Target, peptide deformylase from Aquificota: MTYEIRTWPDKILKQKMKEVDFFSDGKLKEYVDVMFKKMYELDGVGLAANQIGIPYRIIVIDTTVREEEGEKGVKLVLINPQIVEKEGEIESTEGCLSFPGVQITIPRAERVKVKAKDINGNDIEIEGKDFLSVVLQHEIDHINGIPFINYLPPVKKRMVLEKYMKSRKKEALKAR

Starting design, a 74-residue minibinder: MTKAERLKKKLRKLRAKYKDFSSYENFLLDKLIRVQVELAKKGKLTEEEGIEIYKRGLKNPKILERMIKKLEKQ

The two are predicted to dock like this:
């Protein structure tokens, strides 16, 4: 019943999540509410449902916290999202709530087009550029079971994972 | 290796030393590298200038958007 953040190598982060078909049910709204709550608690700008143990294709995004001088922020709830177009490439330095302490620089599309449903089951289409494009790709990868370390060359991926796993072992010993 | 490639490598090294930035600040720091590399390719930014500008952004992330806009006008 607790919606705690799931960290690598939790199996739920490696699996493709289920499609949502329970619109107009209070259950979907409850999931979305707790996802935003956990996202804000952890100072994130995006969260995928499986990162807190919810096995459904739901992502939430809120980039409005920094809208003063940049690209206008958005607050999004995307159900069953799918990237249908990718354009360009930028280097993106990212962290992930499911990989505590890890920061890597990886390639992302500069622009994406996403088809999804809103919370009421209506079809929507979102175009993300720059920062929003990065956030959309990151969160949609989660519900497809794709960790962001997969974008690293094999040697770098091993190094990052070894350092991460040592850090997690150290943290587990402190907690137990 | 070109001047622009050398600058990019040095800025990426500087970037890697710091991990206490928000997701948006990370994005802006990556964008600043791209903008500076393009200016260096055009001969409008020296390696020394680029490093100094980037260090200033690292120390004061609040100026990153303004800094990027100013550079993009060149």
């Amino acid at each position: 019943m607790t919606y705690e953040i799931r960290t690598w190598p939790d199996k739920i982060l490696k699996q493709k999540m289920k499609e949502v078909d329970f619109f107009s049910d209070g259950k979907l709204k409850e999931y979305v509410d707790v996802m935003f709550k956990k996202m804000y608690e952890l100072d994130g700008v995006g969260l995928a449902a499986n990162q807190i143990g919810i096995p459904y294709r739901i992502i939430v995004i809120d980039t409005t916290v920094r809208e003063e001088e940049g690209e206008k922020g958005v607050k999004l709830v995307l159900i069953n999202p799918q990237i249908v177009e990718k354009e360009g490439e930028i280097e993106s330095t990212e962290g992930c709530l499911s990989f505590p302490g890890v920061q890597i620089t990886i390639p992302r599309a500069e622009r994406v087009k996403v088809k999804a449903k809103d919370i009421n089951g209506n079809d929507i289409e979102i175009e993300g550029k720059d920062f929003l494009s990065v956030v959309l790709q990151h969160e949609i990868d989660h519900i497809n079971g794709i960790p962001f370390i997969n974008y690293l060359p094999p040697v770098k991926k091993r190094m990052v994972l070894e350092k991460y796993m040592k850090s997690r072992k150290k943290e587990a010993l402190k907690a137990r | 290796m070109t001047k622009a490639e050398r600058l990019k490598k040095k800025l990426r090294k500087l970037r890697a030393k710091y991990k206490d930035f928000s997701s948006y600040e990370n994005f802006l720091l990556d964008k600043l590298i791209r903008v500076q590399v393009e200016l260096a390719k055009k001969g409008k930014l020296t390696e020394e200038e680029g490093i100094e500008i980037y260090k200033r952004g690292l120390k004061n992330p609040k100026i990153l958007e303004r800094m990027i806009k100013k550079l993009e006008k060149q």

The site includes a target strand running from I90 to T93, the loop residues R66, E69, Q103 and D130, and the helix residues F131 and K163. The binder meets it with helices 1 and 2, the loop between them, and part of helix 4. All structures and all effects on binding are computed, not measured. Each trial makes substitutions in the template, the best design so far, which is replaced only when a variant improves on it.

Problem: If E65S were adopted, would it be worth keeping?

Solution: Yes, predicted binding improves greatly. In binder helix 4, E65 hydrogen-bonds to the backbone of target G70 but also lies against target E69, bringing two negative charges together. The small, neutral serine makes no lasting contact. Relief from repulsion probably outweighs the lost bond, and E65S enters the template.

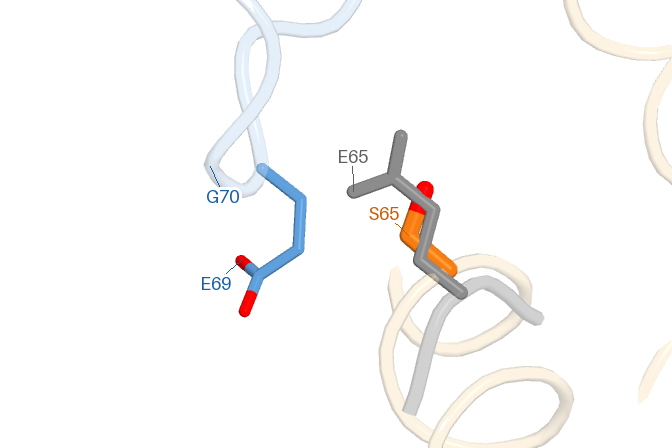
E65S beside target E69 and G70, with the old side chain gray, the new one orange and target residues blue. These views use one predicted model apiece and draw its polar contacts as dashes; the description keeps to bonds found in a majority of the models.

Problem: Does R15K+N26F+F27R leave the design binding better or worse than the template?

Solution: Far worse, by prediction. In the template, R15 grazes target T93 and Q103, N26 rests on T93, and F27 lies against target D130 and F131. The variant cannot be placed reliably on the target, so its contacts are unknown and no single substitution can be blamed.

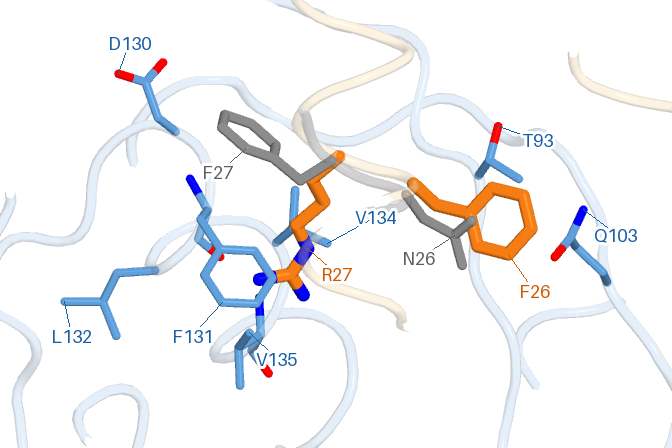
F27R and N26F laid onto the template's pose, near target T93, Q103, D130 and F131.

Problem: Would one expect the binder's R66K variant to bind less well than the template?

Solution: No, comparable binding is expected. Binder R66, in helix 4, forms a salt bridge with target E69, which lysine only brushes. The bridge seems dispensable, at least while the positive charge remains. The template keeps R66.

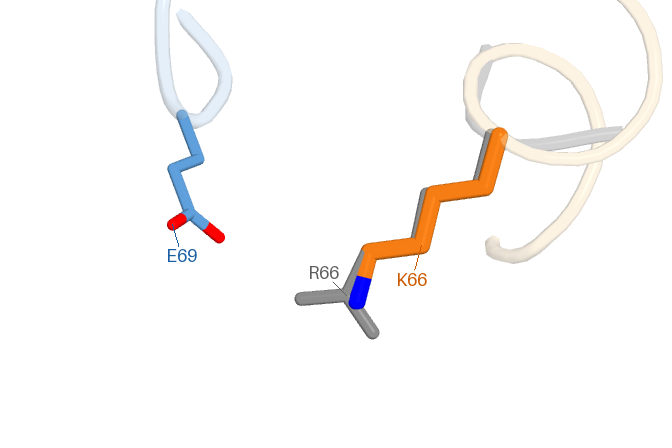
Binder substitution R66K beside target E69.

Problem: I need a binder at least as good as the template. Does K3E+K8H+E38D clear that bar?

Solution: Yes, and it is predicted to surpass it. In helix 1, the salt bridge from K8 to target E91 becomes a hydrogen bond from histidine. Binder positions 3 and 38 have no stable target contact before or after. Although only position 8 touches the target, the gain cannot be assigned to it alone. All three substitutions are carried forward.

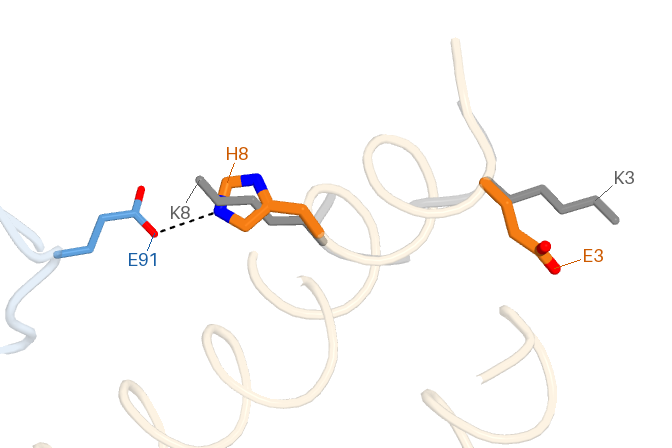
K8H and K3E, shown with target E91.

Problem: Is the design a worse binder after R34V?

Solution: Yes, it is predicted to bind far worse. R34 reaches from helix 2 to target I90, at one end of the strand, whereas the short valine holds no contact. Lost reach, lost positive charge and valine's poor fit to helices could each contribute. R34 stays.

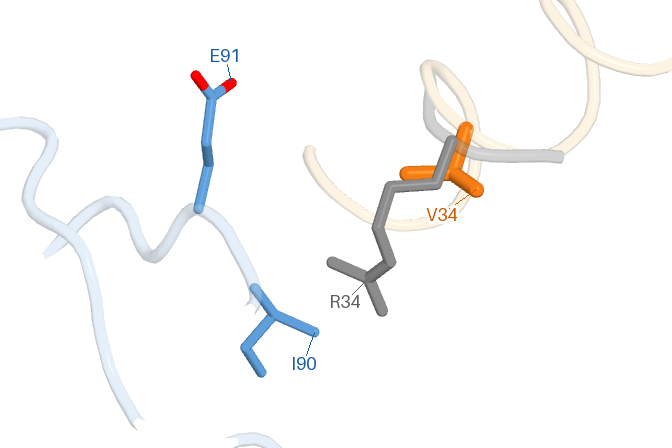
R34V near target I90 and E91.

Problem: Would R15H be worth adopting for the sake of binding?

Solution: Yes, computed binding improves. Both side chains rest on target T93 from helix 1, and the new contacts appear elsewhere. Binder R12 now lies against target T105 and hydrogen-bonds to it, while binder N26 gains a hydrogen bond to target Q103. The more compact histidine may let these residues settle against the target. R15H joins the template.

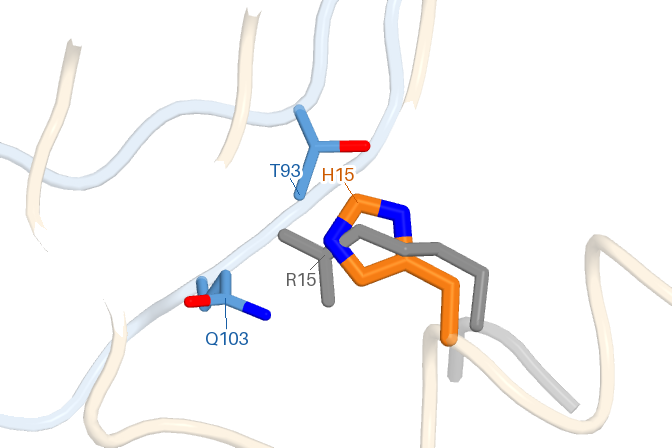
R15H with target T93 and Q103.

Problem: Tell me whether Y18P makes binding better or worse than the template's.

Solution: Worse, according to the prediction. Y18, in the binder's loop, makes a backbone hydrogen bond to target Q103 that disappears with proline. Proline has no amide hydrogen and restricts the backbone, so it may reshape the loop. Binder K19 also loses its close approach to the like-charged target K163, but any relief is apparently too small to compensate. Y18 is retained.

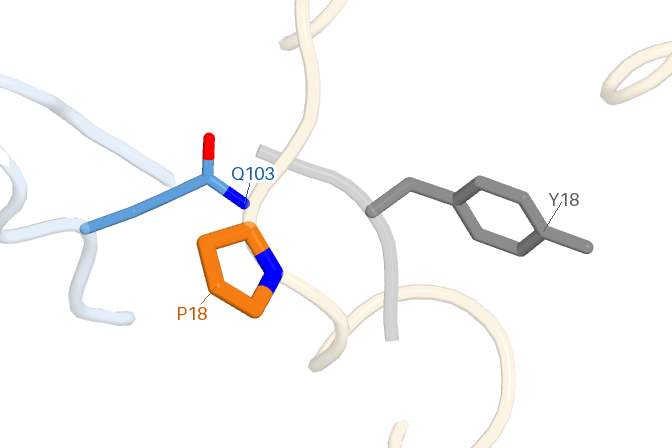
Y18P near target Q103, with the old binder laid onto the new pose.

Problem: Would one anticipate weaker binding from R12Y+H15Y+F27V than from the template?

Solution: Yes, much weaker binding is predicted. Binder R12 supplies a salt bridge to target E91 and hydrogen bonds to T93 and T105, a network tyrosine is unlikely to reproduce. Binder H15 meets target T93, and F27 meets D130 and F131. No dependable bound arrangement emerges for the variant, and the three effects cannot be separated here. None is kept.

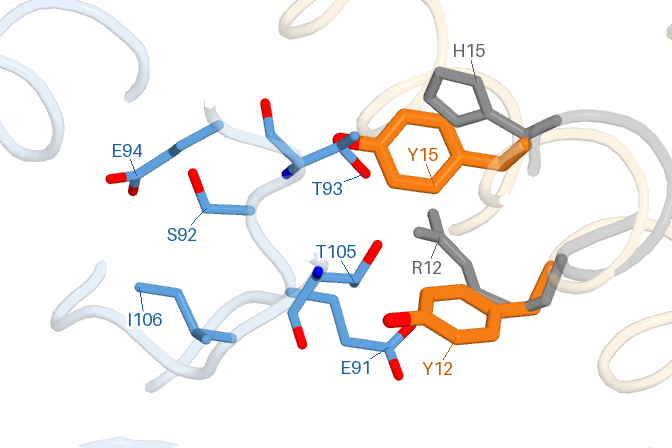
R12Y and H15Y laid onto the template's pose, near target E91, T93 and T105.

Problem: If the binder must at least equal the template, does K19S+N26Y+S65N qualify?

Solution: No, its predicted binding falls far short. S19 gives up the lysine's contact with target Q103, along with its proximity to K163. Y26 lies on target T93 and Q103, still hydrogen-bonding to the latter, and binder N65 and H15 gain hydrogen bonds to target E71 and T93 respectively. However, binder R12 lets go of T105, and Y18 loses its backbone bond to Q103. The new bonds seem a poor exchange for the old, though the responsible substitution is unclear. The template stands.

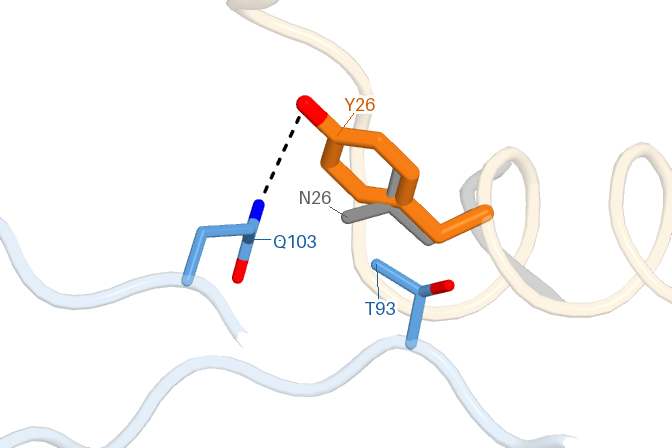
N26Y with target T93 and Q103.

Problem: Does N26S make this a worse binder than the template?

Solution: Yes, modelled binding weakens. From helix 2, N26 both touches target T93 and hydrogen-bonds to Q103. Serine bonds to the T93 backbone instead, and binder R12 loses its hydrogen bond to target T105. Asparagine's longer amide side chain probably spans this polar patch better, and it stays.

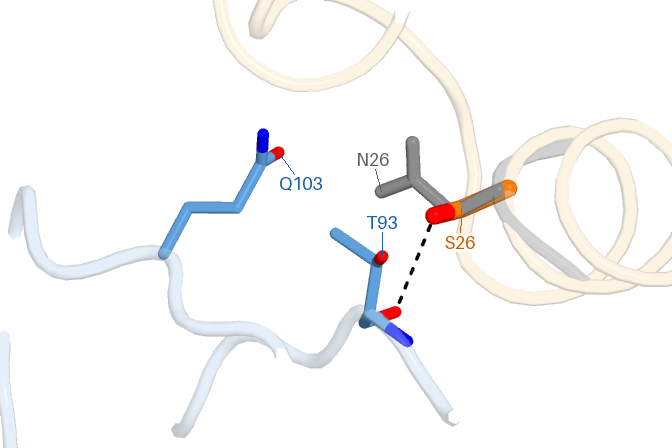
N26S with target T93 and Q103.

Problem: If K69R were made in the binder, would it be worth keeping?

Solution: Not especially; predicted binding barely changes. Binder K69, in helix 4, has no persistent target contact, and arginine only skims target E69. Preserving the charge at the rim of the interface seems to matter little, so the template is unchanged.

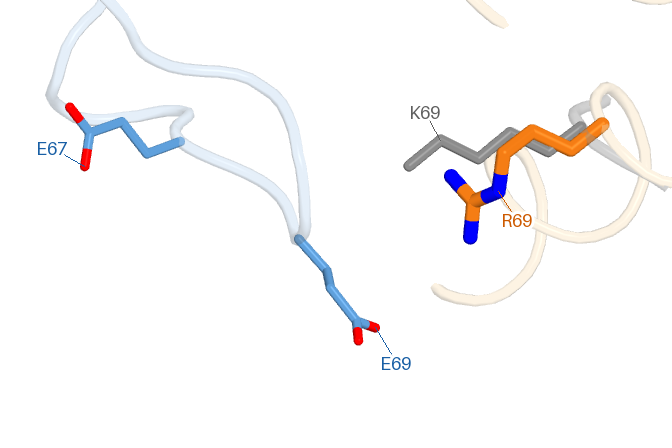
Binder substitution K69R near target E67 and E69.

Problem: Does F27V alone leave binding better or worse than the template's?

Solution: Much worse, as computed. The F27 ring extends from helix 2 across target D130 and F131, while valine reaches only F131. Being hydrophobic is apparently insufficient here without the ring's broad surface. This loss may also contribute to the results of both earlier combinations that replaced F27. The phenylalanine remains.

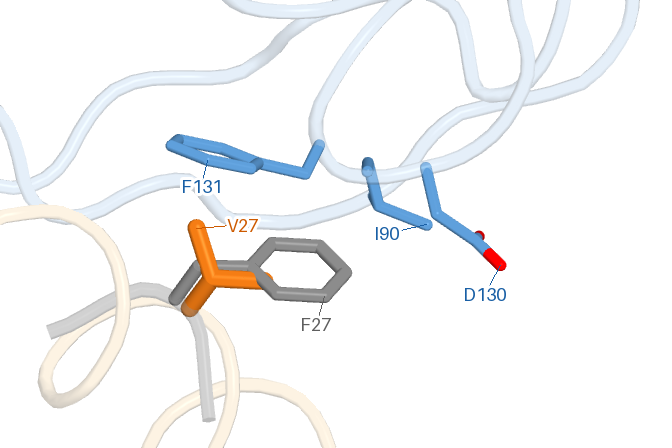
F27V near target I90, D130 and F131.

Problem: Should S23F be expected to bind less well than the template?

Solution: No, similar binding is expected. S23, in helix 2, touches target F131. Phenylalanine keeps that contact and adds target V45, E94, V134 and V135. The contacts do not explain why so much extra packing brings no gain. The template keeps serine.

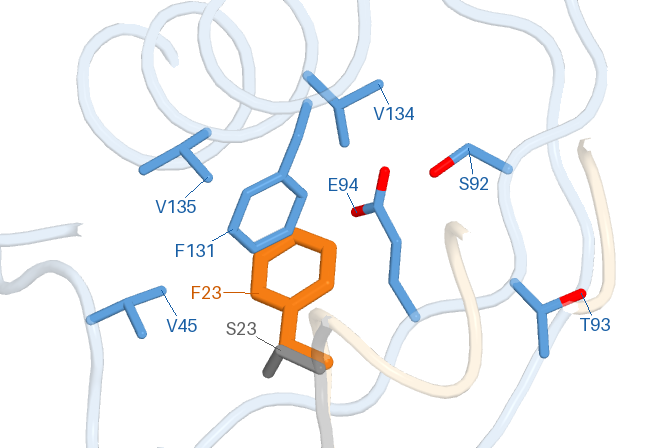
S23F among target V45, E94, F131, V134 and V135.

Problem: I want binding no weaker than the template's. Does Y24H meet that standard?

Solution: Yes, it is predicted to match it. In helix 2, histidine sits against target R66 and F131 just as tyrosine does. Either flat ring seems to serve, which suggests that the tyrosine hydroxyl adds little. With no improvement, Y24 stays.

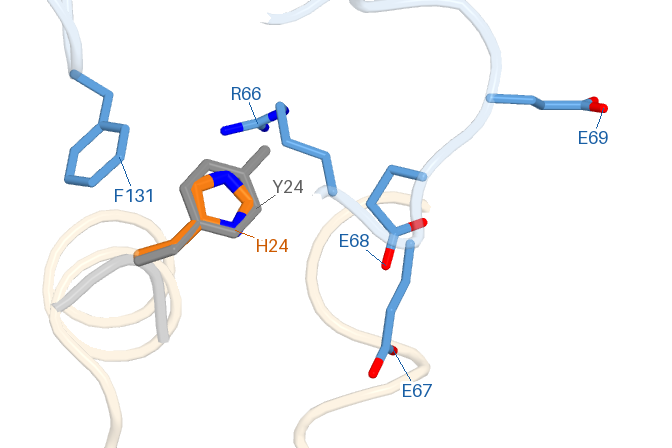
Y24H with target R66, E67, E68, E69 and F131.

Problem: Is the binder worse than the template after S23P?

Solution: No, it is modelled to bind about the same. Proline preserves the contact with target F131 and adds V45. Position 23 lies near the beginning of helix 2, where proline is often tolerated, which may explain why it costs nothing apparent. S23 is again retained.

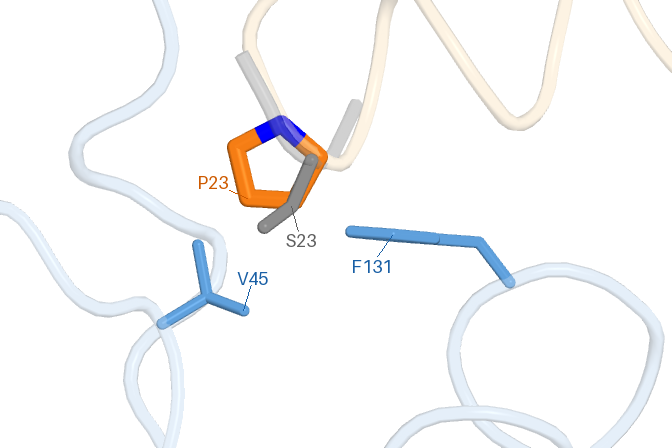
S23P beside target V45 and F131.

Problem: Would R34M be worth keeping for binding purposes?

Solution: No, predicted binding declines. Methionine loses the arginine's contact with target I90 and only grazes E91, while binder R12 loses its hydrogen bond to target T105. This long, helix-friendly side chain costs less than valine did, but length without charge appears insufficient. R34 remains.

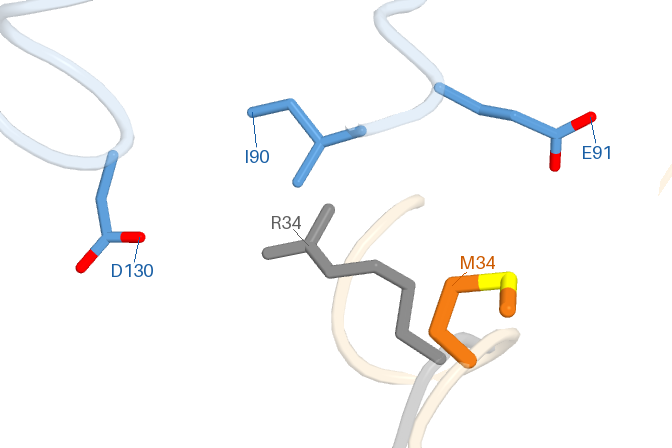
R34M near target I90, E91 and D130.

Problem: Tell me whether M67I binds better or worse than the template.

Solution: Neither; computed binding looks about equal. Neither side chain at this helix 4 position engages the target in a lasting way, so the exchange of hydrophobic residues probably leaves the interface undisturbed. It is not carried forward.

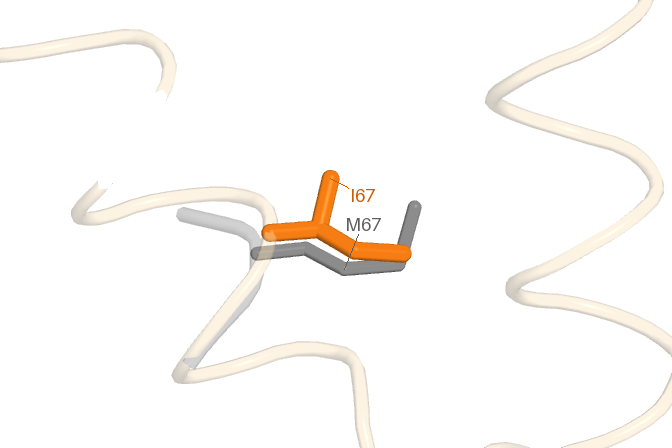
M67I, with no target residue close enough to be drawn.

Problem: With the template as the bar, does R34K clear it?

Solution: Yes, it matches the template in predicted binding. Lysine loses the contact with target I90 and finds no steady partner, so that packing seems nonessential. Since valine and methionine both fare worse, positive charge is the likelier requirement, perhaps for general attraction to the nearby target E91 and D130. The template keeps R34.

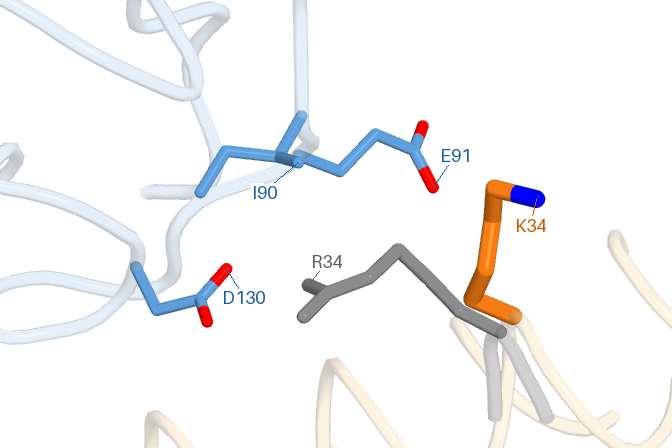
R34K near target I90, E91 and D130.

The best design overall carries K3E+K8H+R15H+E38D+E65S. It is predicted to bind far better than the starting design, and its interface is modelled with confidence.

Final sequence: MTEAERLHKKLRKLHAKYKDFSSYENFLLDKLIRVQVDLAKKGKLTEEEGIEIYKRGLKNPKILSRMIKKLEKQ

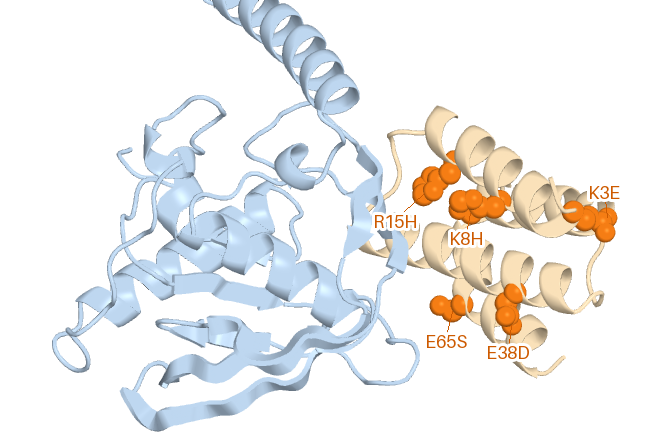
The final complex, with the target pale blue, the binder pale orange and side chains that differ from the start as orange spheres.

For this target, the predictions favor a polar network along the E91 to T93 strand and at Q103 and T105, together with aromatic packing at F131. In binder helix 1, R12 links target E91, T93 and T105, and H8 bonds to E91, although neither position was tested alone. Histidine is preferred to arginine at position 15. The binder holds target Q103 through a backbone bond at Y18 and through N26, where asparagine does better than serine. Binder D30 hydrogen-bonds to T93 but was never varied.

Helix 2 is predicted to do best with a large aromatic side chain at position 27 and a positive one, arginine or lysine, at 34. There is more freedom at binder position 23, which accepts serine, phenylalanine or proline, and similar residues can be exchanged at 24, 66, 67 and 69.

The predictions disfavor a negative charge at binder position 65 beside target E69, proline at 18, a shrunken side chain at 27 and a neutral hydrophobic one at 34. Extra contacts alone do not ensure better predicted binding, and they are best sought where they leave the existing polar network intact.